The starting design was a 68-residue minibinder that laid two helices against a bacterial PTS EIIA type-2 domain-containing protein. All structures and binding effects described here were computed, not measured.

Target sequence: MRVSDVLAAGGFVIRPPWQTFEEAVEGLVDSLVVNGQVPVALRDGAIQAVCDRERMASTEIVEIGVSVPHARLPGIKGVVAAIAGSTTAVYYAAAGVPITVMALVLSPPNLAGDHLNFLSSLSMLLQSESIRRGLGQAADSAAALALLRAHNVA

Starting design: SLKEEIKKLEKEKKEFVERMAKFVNETGSESLYKVWKNLADEFEDEIEELKEELEEEEEDDDEDEDDN

Structure prediction before any mutation:
């Protein structure tokens, strides 16, 4: 299993108090830093890269309240990701549309194929309503991880 | 090699696009279509960058003026 292992390493942030996309990006990058997946020296660059990439082409799937913001980040060793889930909102998109699941993905420039395959697998996983709902309702990170593994995710 | 990487990405892009079309048709979601289309474009952009890189490598390899 690869998506759940990557997310477990980067962290599950459950029902965060964030309101804006920028707050959520900062929070998920901080989860990656705290969990040793992104060096602290790269924190601000990671936040900026993700925000810049999202402005070029939104990753918000508003009909199901999901976003998958992502960027290439020189200086990390592999694909890293953290995810947030909420019963109300991780953040509010345009027109106040709630995003209830947000997965932030960073990859080194030389792993383009792995980056895109991870985003593909992640996007398909998040099409499941039961997974989205369960991530927001999870008691803790262990419950969130168990949810992903129970759905036999590749 | 750059040739092997390009071939791998082209195959992965094709598989992604086929799954995207099926999933979008089943759900009817416009925002899903846009996100997955943008991801397909990212595959294509990466493939094009690698092809340009491969072309530069072949030009730099030696003195040959072969047009192939």
């Amino acid at each position: 299993m690869r998506v759940s292992d990557v997310l477990a390493a980067g962290g599950f942030v459950i029902r965060p108090p964030w309101q804006t996309f920028e707050e959520a990006v900062e929070g998920l990058v901080d989860s990656l830093v705290v969990n040793g997946q992104v060096p602290v020296a790269l924190r601000d660059g990671a936040i900026q890269a993700v925000c810049d990439r999202e402005r070029m082409a939104s990753t918000e799937i508003v009909e199901i309240g999901v976003s998958v913001p992502h960027a290439r980040l020189p200086g990390i060793k592999g694909v890293v990701a953290a995810i947030a889930g909420s019963t109300t909102a991780v953040y509010y998109a345009a027109a106040g549309v709630p995003i209830t699941v947000m997965a932030l993905v960073l990859s080194p420039p030389n792993l383009a194929g792995d980056h895109l395959n991870f985003l593909s697998s992640l996007s398909m996983l998040l099409q499941s309503e039961s997974i989205r709902r369960g991530l927001g309702q999870a008691a803790d990170s262990a419950a969130a991880l168990a949810l992903l593994r129970a759905h036999n995710v590749a | 090699s750059l040739k092997e990487e390009i071939k791998k990405l082209e195959k992965e892009k094709k598989e992604f696009v086929e799954r995207m079309a099926k999933f979008v048709n089943e759900t009817g979601s416009e925002s899903l279509y846009k996100v997955w289309k943008n991801l397909a474009d990212e595959f294509e952009d990466e493939i094009e960058e690698l092809k340009e890189e491969l072309e530069e490598e072949e030009e730099d390899d030696d003195e040959d003026e072969d047009d192939n």

On the binder's first helix, E12, F16, R19 and F23 met target N117, S120, M124 and Q127, respectively. Binder S29, in the connecting loop, hydrogen-bonded to target E63. The second helix ran from S31 to E46 along the interface, touching the target's T59–V62 loop, its helical surface from A112 to Q127, and R53 and H70. Each mutant was made from, and compared with, the best design at that point, called the template.

The double mutant R19K/W36F ranked about level with the starting design. Lysine rested against target M124 as arginine had, whereas phenylalanine gave up the tryptophan's contacts with target S123 and M124 and only grazed Q127. Binder S31 also lost its hydrogen bond to the target V62 backbone. The contacts did not explain why these losses were tolerated, and neither substitution was kept.

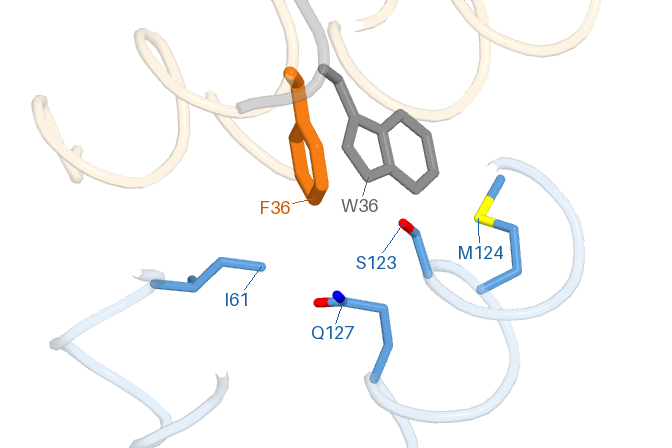
W36F, with the old side chain in gray, the new one in orange, and target I61, S123, M124 and Q127 in blue. Dashes in these pictures mark polar contacts in a single prediction; the text follows the consensus of the predictions, so the two can differ.

Combining S29H with N38M left predicted binding essentially unchanged. Histidine lost the serine's hydrogen bond to target E63, while methionine lay against target A57 and T59, where asparagine had only brushed A57. A loss and a gain may have cancelled, and the template stayed as it was.

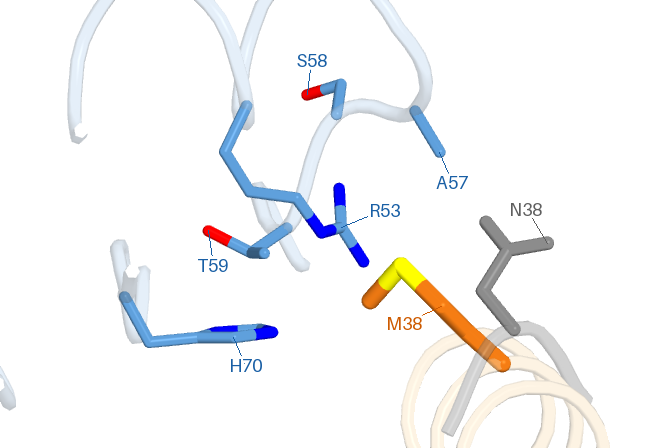
N38M near target A57, S58 and T59.

E12D together with E46A was predicted to boost binding. The shorter aspartate preserved the hydrogen bond to target N117, and alanine largely withdrew from target A112. Elsewhere, binder W36 gained a hydrogen bond to target S123. Trimming two flexible glutamates may have let the helices settle more favorably, although neither substitution could be credited alone. This mutant became the template.

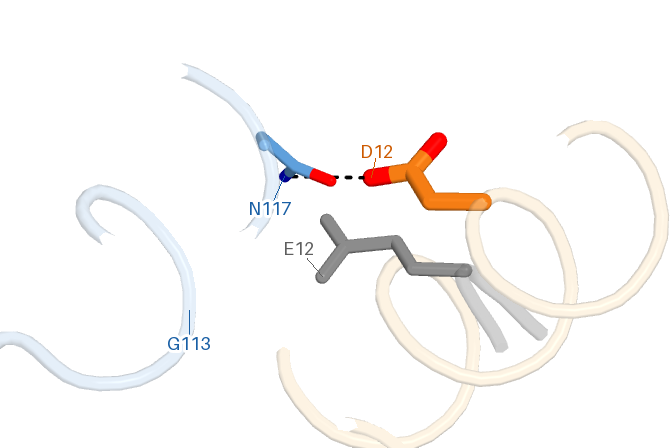
E12D beside target G113 and N117.

E42Q made no appreciable difference to the ranking and was not retained. The neutral amide lost the salt bridge to target R53 but still hydrogen-bonded to H70 and leaned on L116, suggesting that the charge was dispensable. Binder W36 lost its hold on target S123 and M124, while binder M20 came against M124.

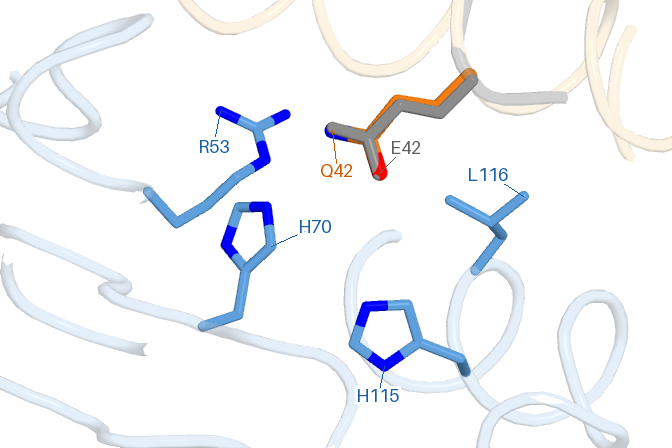
E42Q among target R53, H70 and L116.

The S29K mutant ranked lower. Lysine found no lasting partner to replace the serine's hydrogen bond to target E63, and binder S31 lost its contacts with target I61 and V62. A positive charge near a glutamate might look attractive, but a short hydroxyl appeared to suit this loop better than a long, mobile amine.

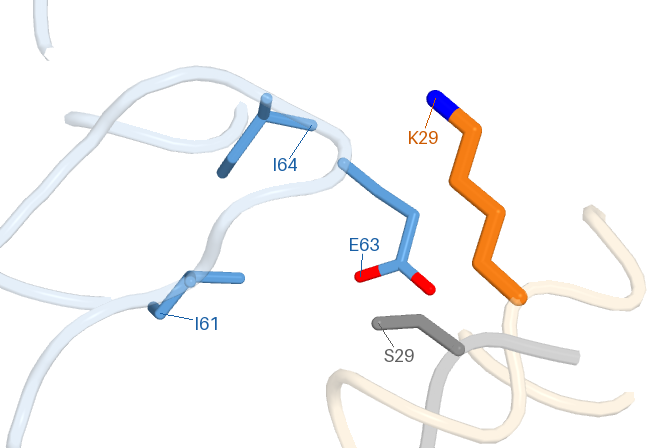
S29K near target I61, E63 and I64.

With N38D, predicted binding held steady and the template was unchanged. Asparagine had rested on target A57, whereas aspartate only skimmed R53, A57 and S58. The added negative charge formed no salt bridge with the arginine.

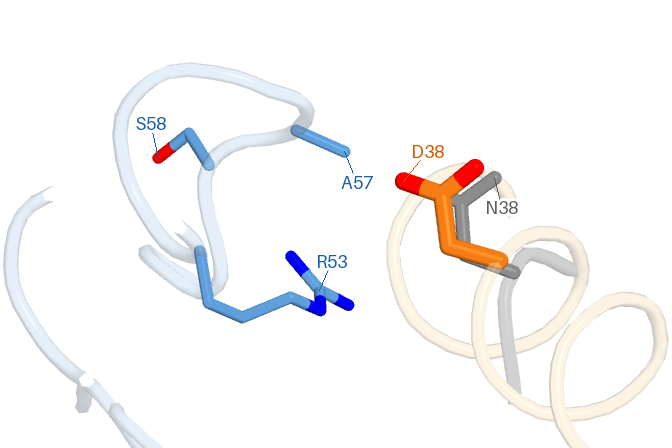
N38D alongside target R53, A57 and S58.

S31K was predicted to diminish binding sharply. Serine had fitted against target I61 and hydrogen-bonded to both E63 and the V62 backbone, while lysine merely lay against E63. The bond from binder W36 to target S123 also disappeared. Serine can bond to a backbone at very close range, and the much longer lysine probably could not reproduce that fit.

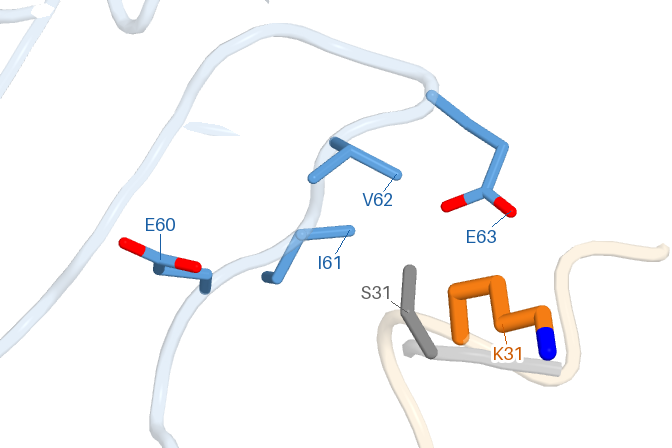
S31K at the target loop carrying I61, V62 and E63.

F43Y ranked higher than the template. The ring kept its contact with target L116, and tyrosine added hydrogen bonds to N117, S120 and the L116 backbone. Its hydroxyl, which can both donate and accept, seemed to satisfy polar groups that phenylalanine could not. Y43 was carried forward with D12 and A46.

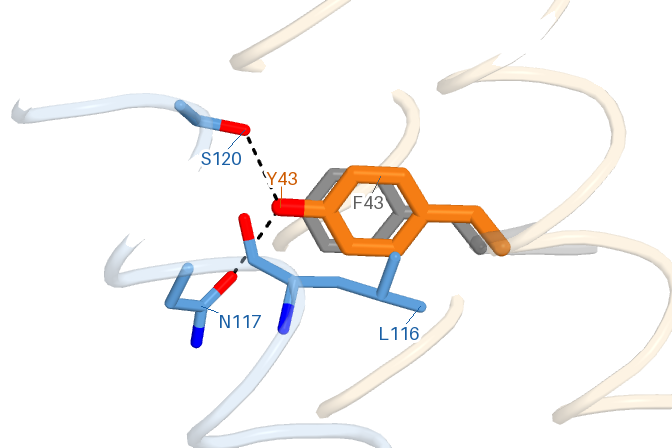
F43Y facing target L116, N117 and S120.

L39F was predicted to boost binding. Leucine had reached only target L119, but phenylalanine spanned V68, L119 and S120, and binder S31 gained a backbone hydrogen bond to target E63. The broader ring probably filled a largely nonpolar space between the target's loop and helix more completely. F39 joined the template.

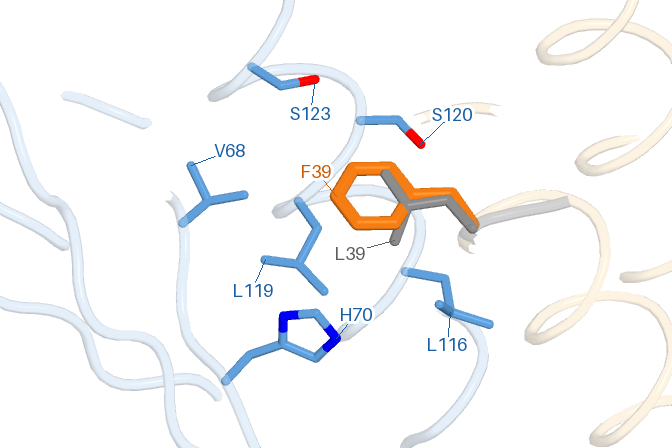
L39F among target V68, L119 and S120.

The M20F mutant ranked lower. Methionine had made glancing contact with target M124, and phenylalanine made none that persisted, while the backbone bond from binder S31 to target E63 was lost. The rigid ring may have disturbed how the binder's helices sat, though the direct contacts offered little explanation.

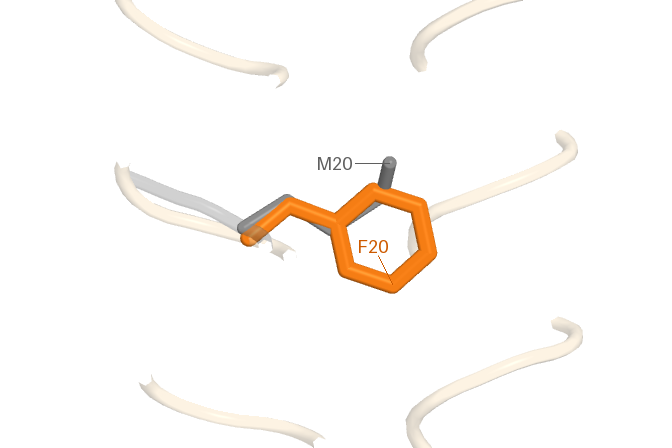
M20F, with no target residue close enough to be drawn.

Repeated on the template containing F39 and Y43, E42Q ranked about the same and was not adopted. Glutamine replaced the salt bridge to target R53 with a hydrogen bond and kept the interactions with H70 and L116. Reach and hydrogen bonding again appeared to matter more here than charge.

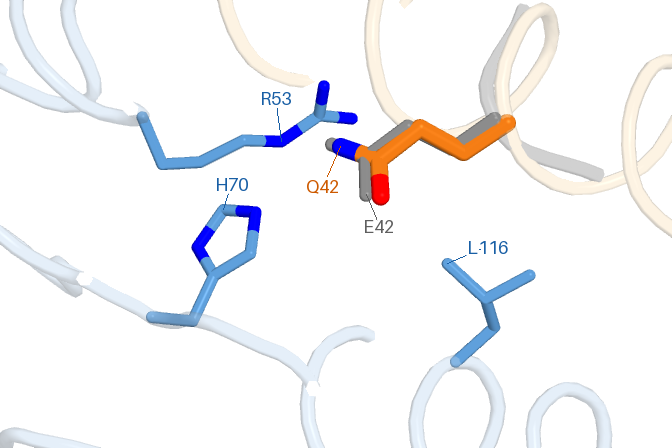
E42Q with target R53, H70 and L116.

The reversion Y43F was predicted to diminish binding. The ring stayed against target L116, but the hydrogen bonds to N117, S120 and the L116 backbone vanished, and binder F39 lost contact with target S120. This supported the hydroxyl as the source of tyrosine's advantage.

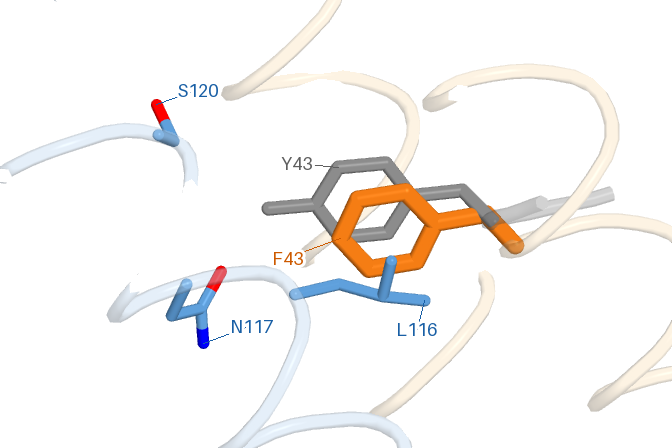
Y43F beside target L116, N117 and S120.

When N38D was made on the current template, it ranked lower. Asparagine and aspartate both only brushed target A57 and S58, so the contacts did not account for the difference. A substitution that had been neutral in one background thus carried a cost in another.

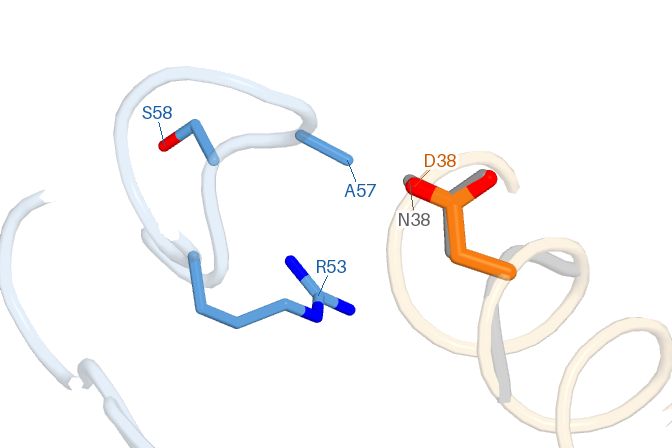
N38D near target R53, A57 and S58.

Pairing N38D with Y43F gave a mutant that ranked far lower. Aspartate remained at the fringe of target R53, A57 and S58, and phenylalanine lacked the tyrosine's hydrogen bonds. Binder S29 and S31 also loosened their hold on target E63. Each substitution had been unfavorable alone on this template, and their costs appeared to accumulate.

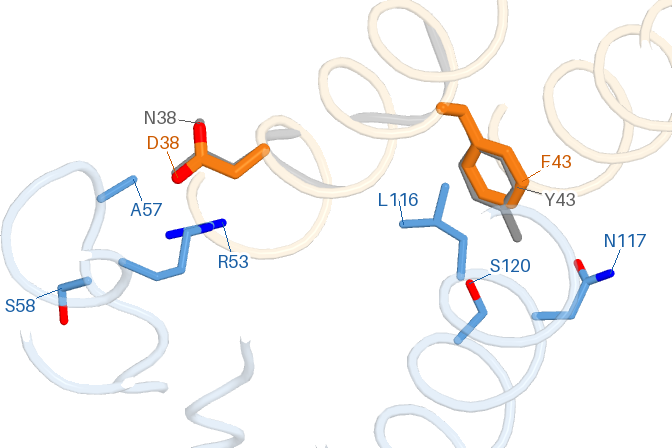
N38D and Y43F with target R53, A57, S58, L116, N117 and S120.

M20F with V35L was predicted to diminish binding greatly. Phenylalanine now lay against target M124, and leucine added target V68 to the valine's contacts with T59 and I61. However, binder F16 lost target M124, and binder S31 lost its bond to the target V62 backbone. The larger side chains may have gained their contacts by displacing well-placed neighbors.

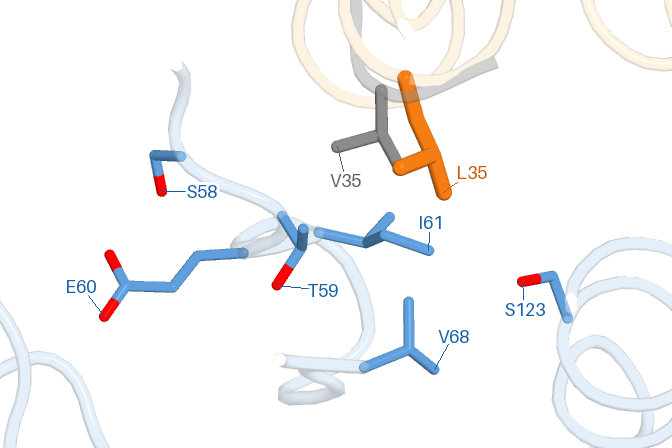
V35L among target T59, I61 and V68.

The W36E/Y43F mutant ranked far below the template. Tryptophan had covered target S123, M124 and Q127 and hydrogen-bonded to S123, whereas glutamate engaged none of them. The tyrosine's hydrogen bonds were gone as well. Since the drop exceeded that of Y43F alone, a carboxylate was probably a poor replacement for an aromatic ring over this partly nonpolar surface.

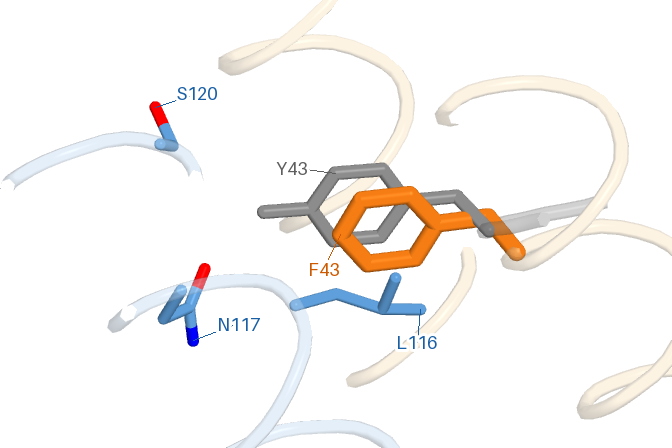
Y43F near target L116, N117 and S120.

On its own, V35L ranked lower. Leucine again reached target V68 as well as T59 and I61, but binder F39 lost its contact with V68, and binder Y43 lost its bond to the target L116 backbone. Leucine seemed to compete for space that F39 already used well. The smaller drop than with M20F/V35L suggested that both substitutions had contributed there.

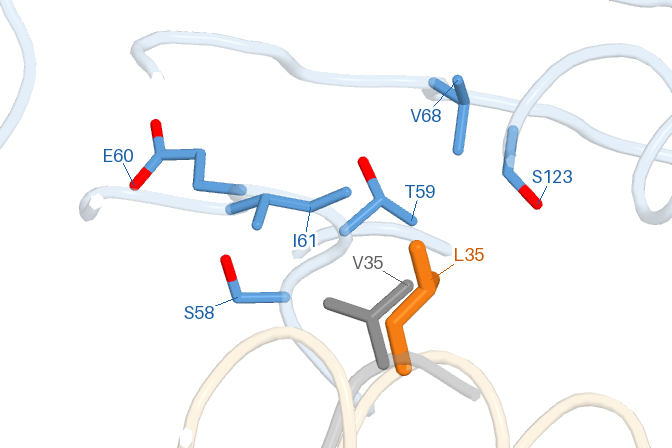
V35L beside target T59, I61 and V68.

Together, M20F and F39T were predicted to diminish binding severely. F20 touched target S123 and M124, but threonine lost all the contacts F39 had made with target V68, L119 and S120, and binder W36 no longer bonded to target S123. The result was worse than M20F alone, consistent with a small, polar side chain leaving the space at position 39 unfilled.

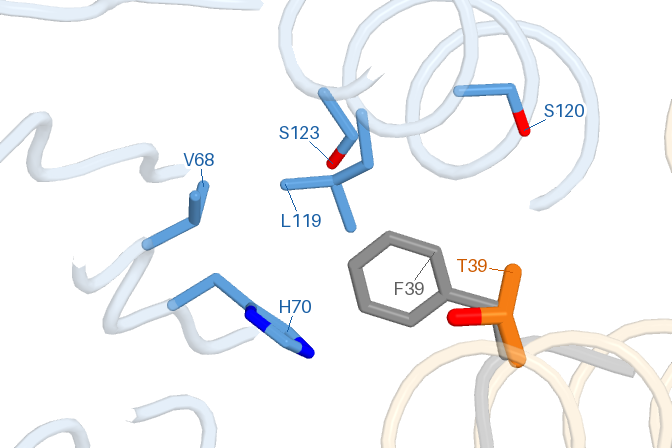
F39T with target V68, L119 and S120.

F39L combined with E49N ranked lower. Leucine retained target L119 but not V68 or S120, and asparagine lost the glutamate's faint contact with target R72. Given the earlier gain from L39F, removal of the ring was the likelier cause, although E49N was never examined alone.

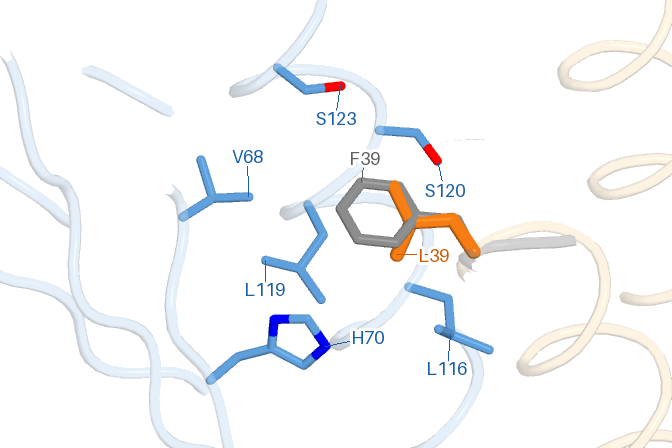
F39L among target V68, L119 and S120.

The best design overall therefore carried E12D, L39F, F43Y and E46A. It ranked far higher than the starting design, and its interface was predicted with confidence.

Final design: SLKEEIKKLEKDKKEFVERMAKFVNETGSESLYKVWKNFADEYEDAIEELKEELEEEEEDDDEDEDDN

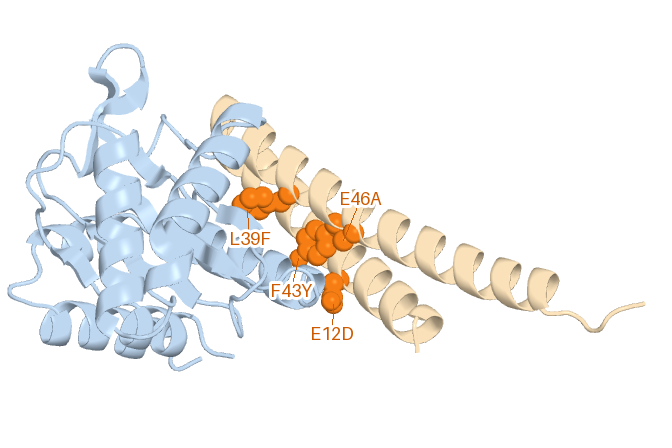
The final complex, with the target in pale blue, the binder in pale orange, and side chains that differ from the start as orange spheres.

Against this target, the predictions favored an aromatic face on the binder's second helix. Phenylalanine at 39 bridged target V68 and L119, and tyrosine at 43 combined contact with target L116 and hydrogen bonds to its backbone, N117 and S120. Tryptophan at 36 covered target S123, M124 and Q127, though phenylalanine was tolerated alongside R19K. Near the target's T59–E63 loop, compact side chains were preferred: hydrogen-bonding serines at 29 and 31, and valine at 35. Position 42 accepted glutamate or glutamine as a partner for target H70, while D12 and A46 were supported only as a pair.

The predictions disfavored lysine at 29 or 31, added bulk at 20 or 35, a smaller side chain at 39, and loss of the hydroxyl at 43. Negative charge was also best avoided at 38 in the final background, and probably at 36. Larger side chains were favored where they added contacts while leaving those of their neighbors intact.